The target is an HTH MarR-type domain-containing protein from Lactobacillaceae.

Target sequence: MIDELRQIGTFSRRATASANHEFASQGLNNNRFQYLLRICERPGLFFDALAADMAVDRTTSFRAVQKLIAEGYVEKRPDAVNKKVRRLFPTEKATALYPTIHQFEAGVADRTIGSLTPGEQQLLAELLTKINAQL

Starting minibinder: PFRSIEAARDALIAVVFFEEQGGKYDLRDIRRAIEEGRPALARQEKRGADPSDVRVVASLLDQLAEMERRS

Here is the predicted structure of the unmutated complex.
Amino acid sequence: MIDELRQIGTFSRRATASANHEFASQGLNNNRFQYLLRICERPGLFFDALAADMAVDRTTSFRAVQKLIAEGYVEKRPDAVNKKVRRLFPTEKATALYPTIHQFEAGVADRTIGSLTPGEQQLLAELLTKINAQL
Amino acid sequence: PFRSIEAARDALIAVVFFEEQGGKYDLRDIRRAIEEGRPALARQEKRGADPSDVRVVASLLDQLAEMERRS
Repeated sequence: MIDELRQIGTFSRRATASANHEFASQGLNNNRFQYLLRICERPGLFFDALAADMAVDRTTSFRAVQKLIAEGYVEKRPDAVNKKVRRLFPTEKATALYPTIHQFEAGVADRTIGSLTPGEQQLLAELLTKINAQL
Repeated sequence: PFRSIEAARDALIAVVFFEEQGGKYDLRDIRRAIEEGRPALARQEKRGADPSDVRVVASLLDQLAEMERRS
């Protein structure tokens, strides 16, 4: 059981390492490409929803988002109802880059998870759902 | 005064984050942070501070100025 937990961790780190390296010159290392993907896919996302989806503590997530804003990828806008709360929107710079980042991530998935049979892929999805529900 | 661009970045992040979580800094403290922060940023930039951190600090100062105007 411990070995499988460690292998899941190793796979996750290896699967994201190439994207972190590939997009570092554009300020998207340290998993910032992952935050950008989510903001592009859900424009107007609340910060707290993004941090929860990433499963990263709020302070670390806040720093990542500020870096994305400073690099011109993300804009904050006040919520129409609660002006203190911010909604996160991608800029044109982010939207233009999104297909490249998404295709890079899809390539990693194709080379790793795509090496499994369709039955194995379905079983993996079911097993990951089951064990994540314990956290 | 900030001793490094990283220290300025971290301090300003804490202020902006606190405000966006429903906290409230004294408006005078926000004004002082802006007034001291812009010259400090310029000095750090001339000293060759990391351009990425310079951009983050500049963005945070602009966000604080917007908060002040809306107060």

The structures and outcomes here are computed by a structural model: plausible predictions that no experiment has checked.

## Position 60

L60->Q, in the binder's third helix, ranks far worse than the starting design, our template for now. Leucine rests against target Q66, while the glutamine variant has no reliable binding pose. This spot may need a nonpolar surface despite its polar neighbor.

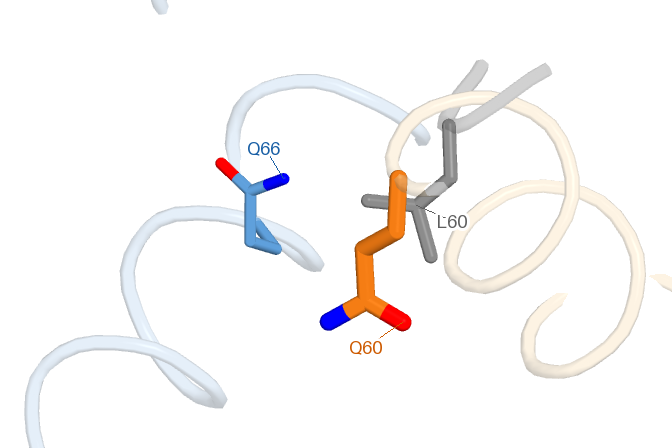
L60->Q beside target Q66, with the old side chain in gray, the new one in orange and the target's residues in blue. These views use one predicted model apiece and draw its polar contacts as dashes; only those that persist from model to model count as bonds in the text.

## Positions 17, 19 and 20

F17->M/E19->T/E20->R, all in the first helix, is predicted to be very harmful. In the template, F17 touches target F47, R58 and F62, E19 pairs with target K84, and E20 with target K76 and R86. The variant cannot be placed confidently. Arginine facing positive residues is a suspect, though the swaps are not separated.

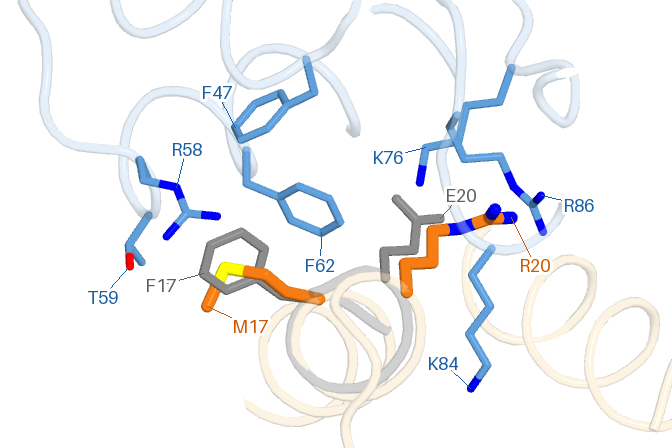
E20->R and F17->M overlaid on the earlier pose, near target F47, R58, F62, K76 and R86.

## Position 20

E20->D ranks worse. Aspartate keeps the contact with target F62 and the salt bridge to K76, but loses R86. The charge is unchanged, so the shorter reach is the likely cost.

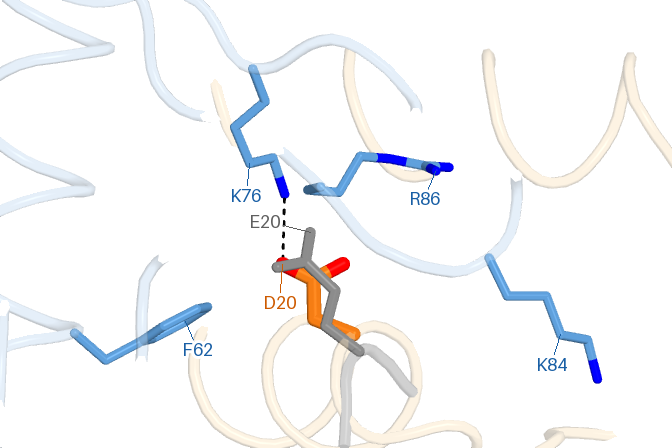
E20->D with target F62, K76, K84 and R86.

## Positions 17, 20 and 60

The predicted effect of F17->L/E20->L/L60->Y is strongly negative, and no convincing complex forms. The swaps remove the ring beside target F47 and F62, drop the salt bridges to K76 and R86, and add bulk at Q66. Any of them could be responsible.

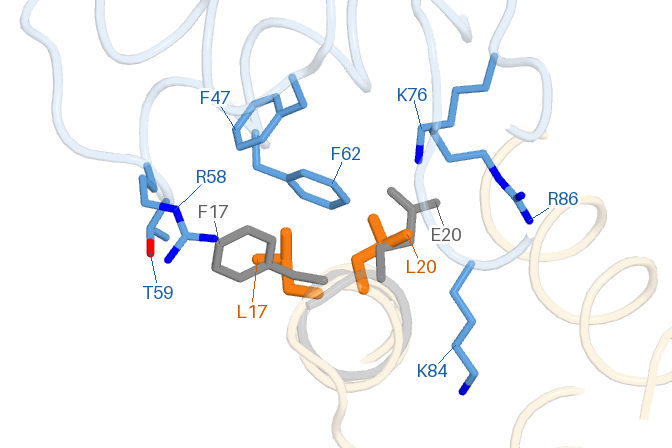
E20->L and F17->L overlaid on the earlier pose, near target F47, R58, F62, K76 and R86.

## Positions 13, 20 and 55

I13->R/E20->R/R55->Y underperforms badly in silico, leaving the pose uncertain. Binder I13 lies against target F62 and R63, and binder R55 pairs with target E71. The variant gives up that pair and puts arginines where positive target residues are close, so several explanations are plausible.

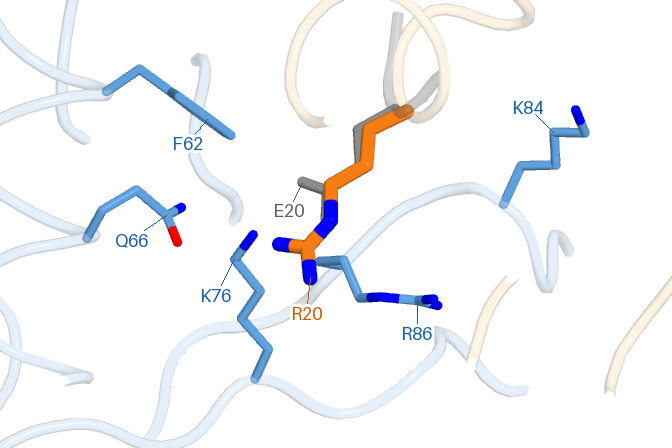
E20->R overlaid on the earlier pose, near target F62, Q66, K76, K84 and R86.

## Position 63

Q63->Y is predicted to be very harmful. The binder's glutamine hydrogen-bonds to target Q66 and K76, and with tyrosine there is no dependable pose. A rigid ring probably cannot reproduce the amide's bonding geometry.

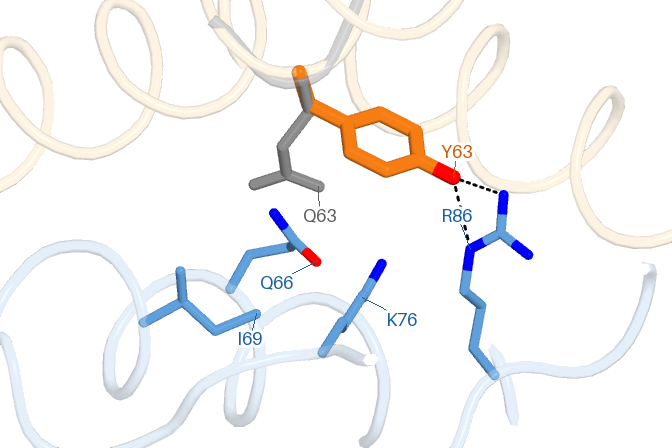
Q63->Y with target Q66, I69, K76 and R86.

## Position 59

S59->A ranks far worse, with no trustworthy placement on the target. The serine, in the third helix, sits against target A70. Only a hydroxyl is removed, and that contact does not explain so large an effect.

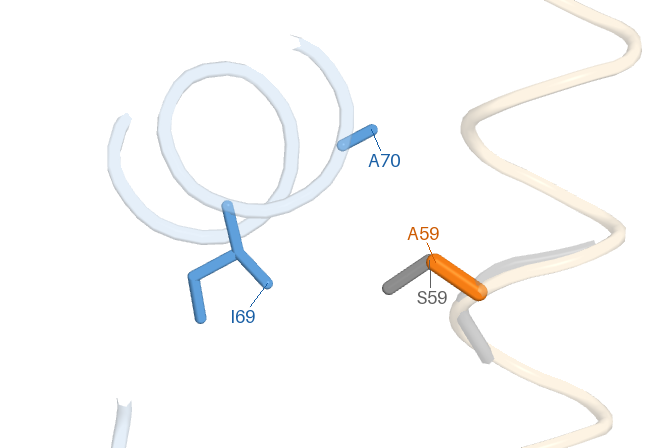
S59->A overlaid on the earlier pose, near target I69 and A70.

## Positions 9, 17 and 25

R9->E/F17->M/Y25->W outperforms the template in silico and takes its place. Binder R9 had no steady partner, whereas E9 forms a salt bridge with target R63. Flexible M17 keeps target R58 and F62 while trading F47 for T59. Loop position 25 makes no lasting target contact either way. The new charge pair may help, but no swap can be credited alone.

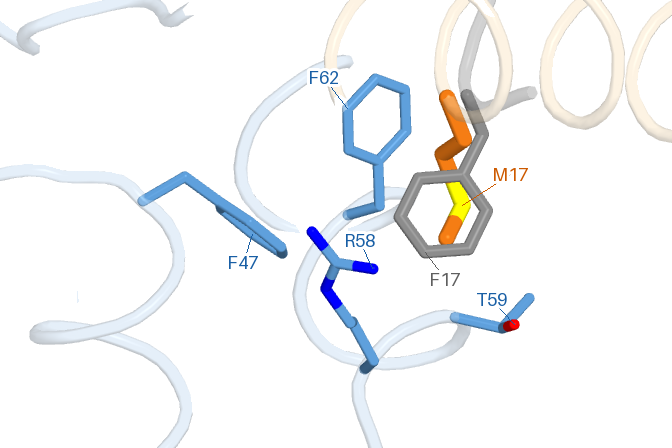
F17->M with target F47, R58, T59 and F62.

## Positions 16, 19 and 70

For V16->R/E19->R/R70->M, the predicted effect is strongly negative and the pose is unresolved. In the template, V16 touches target F62, E19 touches K84, and binder R70 lies against target P78, near the like-charged R86. Any relief from removing that charge may be outweighed by new arginines beside an aromatic ring and a positive patch.

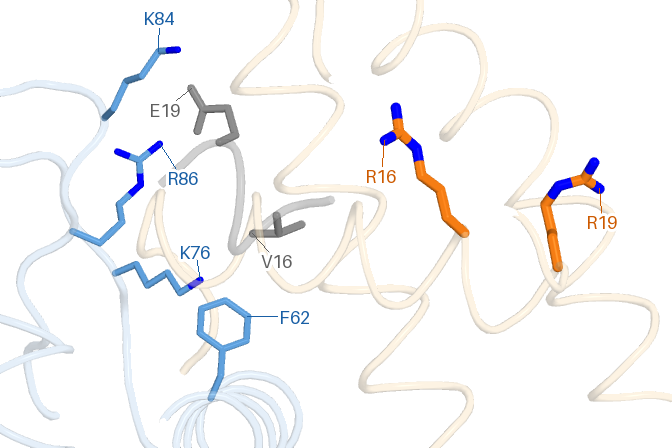
E19->R and V16->R overlaid on the earlier pose, near target F62, K76, K84 and R86.

## Position 20 again

E20->Y is predicted to be helpful, and this variant becomes the template. Tyrosine keeps glutamate's contacts with target F62, K76 and R86, adds F47, I69 and L88, and hydrogen-bonds to Q66. Its ring seems to fill a largely nonpolar pocket while its hydroxyl finds a polar partner.

The salt bridges to K76 and R86 pass to binder E19, which leaves K84. Binder M17 loses its contact with target T59, and Q21 no longer rests on target R58.

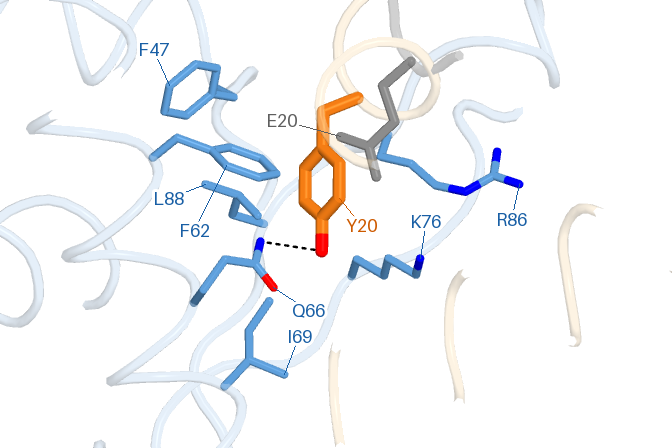
E20->Y with target F47, F62, Q66, I69, K76, R86 and L88.

## Position 53

D53->S is predicted to be harmless but no improvement, so the template stays. The third-helix aspartate forms a salt bridge with target K67, and serine has no steady contact. That bridge apparently contributes little.

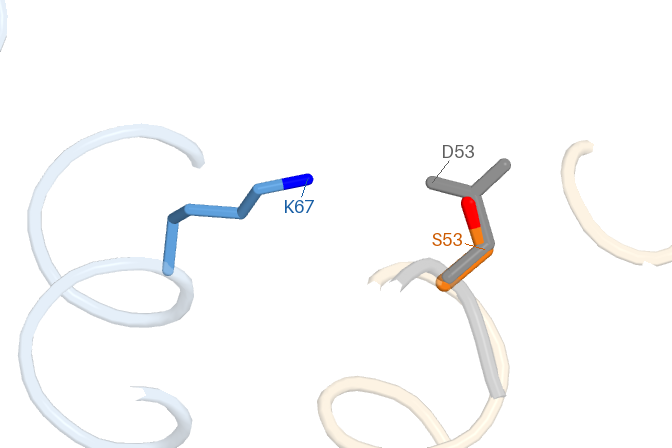
D53->S beside target K67.

## Positions 9, 19 and 60

E9->D/E19->K/L60->Q ranks far worse and yields no credible pose. Binder E9 only grazes target R63 in this template, but lysine at 19 reverses the charge facing target K76 and R86. L60->Q was already very harmful alone in the starting design, so the reversal cannot be singled out.

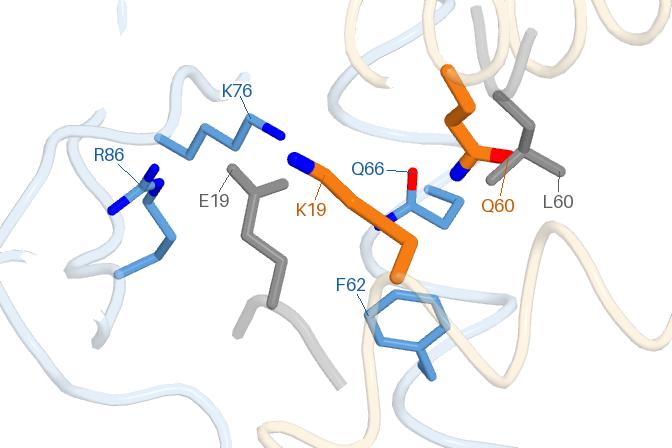
E19->K and L60->Q overlaid on the earlier pose, near target F62, Q66, K76 and R86.

## Position 19

E19->D ranks better and is carried forward as the template. Like glutamate, aspartate forms salt bridges with target K76 and R86 and leans on R86. Elsewhere, binder R70 comes close to the like-charged K76. These contacts do not explain the gain, though a shorter acid may give up less freedom when it pairs.

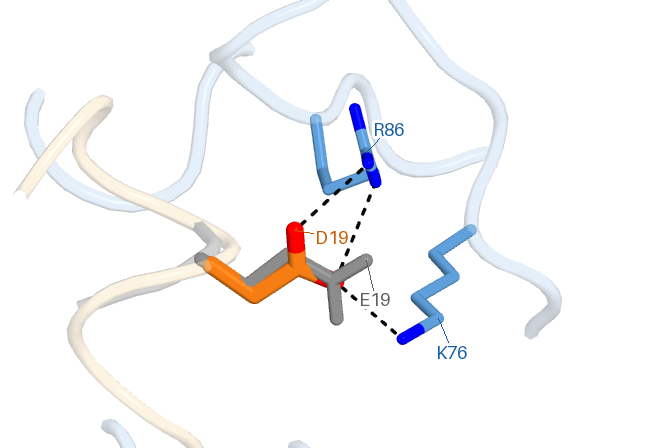
E19->D with target K76 and R86.

## Positions 21, 22 and 55

Q21->E/G22->S/R55->S underperforms by a wide margin in silico. Binder Q21 hydrogen-bonds to target D48, whereas E21 pairs with R58 instead. The loop's backbone hydrogen bond from G22 to target K84 disappears, as does the R55 salt bridge to target E71, and both serines only brush the target.

Binder Y20 also loses target I69, L88 and its backbone bond with R86. The swaps together may unseat the tyrosine, which the new salt bridge does not make up for.

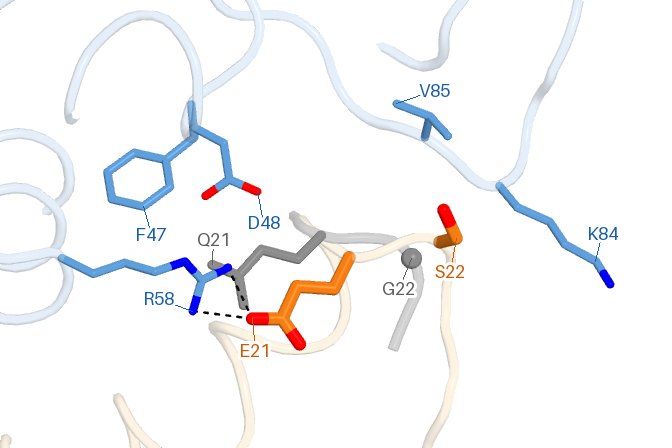
Q21->E and G22->S with target F47, D48, R58, K84 and V85.

## Positions 13, 21 and 55

I13->F/Q21->V/R55->Q is predicted to be harmful. F13 adds target Q66 to the contacts with F62 and R63, and binder E9 regains its bridge to R63. However, V21 rests on target R58 and cannot hydrogen-bond to D48, while Q55 trades the E71 salt bridge for a bond to the backbone of target A70. Binder S52 also releases target K67. The lost polar contacts may outweigh the added packing.

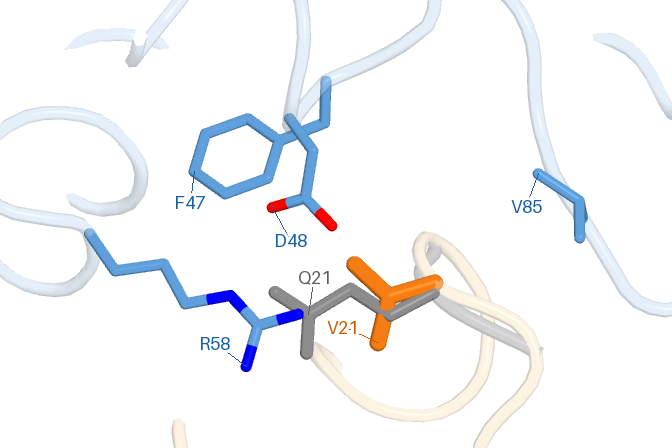
Q21->V with target F47, D48, R58 and V85.

## Position 13

The predicted effect of I13->D is negative. An acid might seem to suit nearby target R63, but aspartate forms no salt bridge and keeps only isoleucine's contact with F62. Binder Q21 also stops pressing against target D48. Nonpolar bulk appears to serve better here.

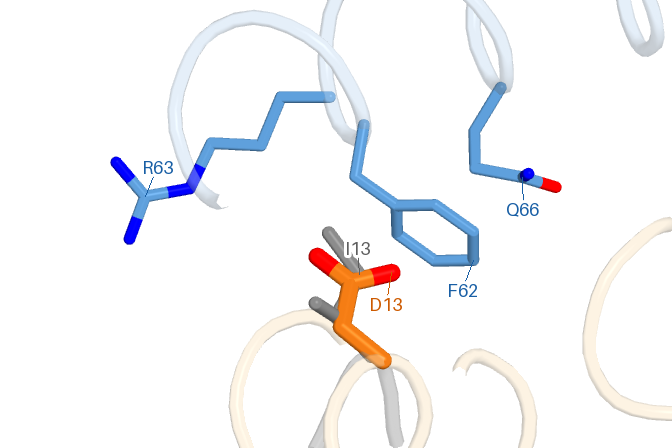
I13->D with target F62, R63 and Q66.

## Position 16

V16->F ranks far worse. Both side chains touch target F62, but with phenylalanine, binder D19 loses its hold on target K76 and R86, salt bridges included. The larger ring probably displaces the next turn of the helix.

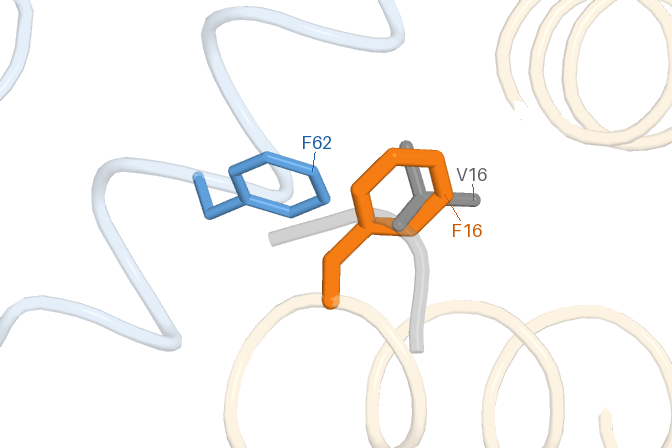
V16->F beside target F62.

## Position 53 again

D53->E ranks about level with the template and is not kept. Either acid forms a salt bridge with target K67, so side-chain length seems to matter little here.

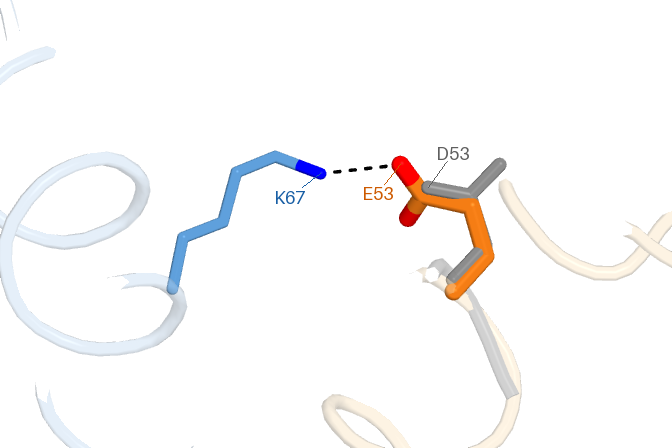
D53->E beside target K67.

## What the target wants

The best design carries R9->E/F17->M/E19->D/E20->Y/Y25->W. It ranks far better than the start, and its predicted interface is confident.

Final sequence: PFRSIEAAEDALIAVVMFDYQGGKWDLRDIRRAIEEGRPALARQEKRGADPSDVRVVASLLDQLAEMERRS

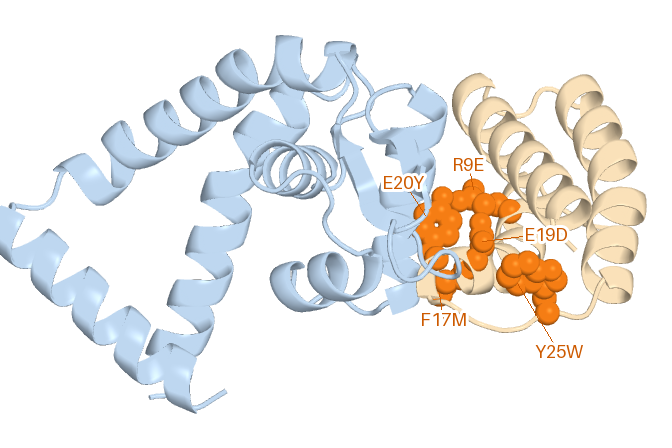
The final complex, with the target in pale blue, the binder in pale orange and the side chains changed from the start as orange spheres.

The predictions favor a first helix that covers target F62 with nonpolar side chains: isoleucine at 13, a compact valine at 16 and methionine at 17, the last introduced only alongside other swaps. Tyrosine at 20 fills the site lined by target F47, F62, I69 and L88 and bonds to Q66. Next to it, an acid at 19, preferably aspartate, pairs with target K76 and R86. Binder Q21 and G22 hold target D48 and the K84 backbone, although neither was changed alone.

On the third helix, the predictions favor keeping S59 against target A70, L60 against Q66, and Q63 bonded to Q66 and K76. Binder R55 pairs with target E71, and every variant replacing it ranks worse, always with other swaps present. Position 53 tolerates serine or either acid.

They argue against rings at 16 or 63, aspartate at 13, alanine at 59 and glutamine at 60. Positive residues at 19 or 20, facing target K76 and R86, also look unfavorable, though that evidence comes only from combined swaps.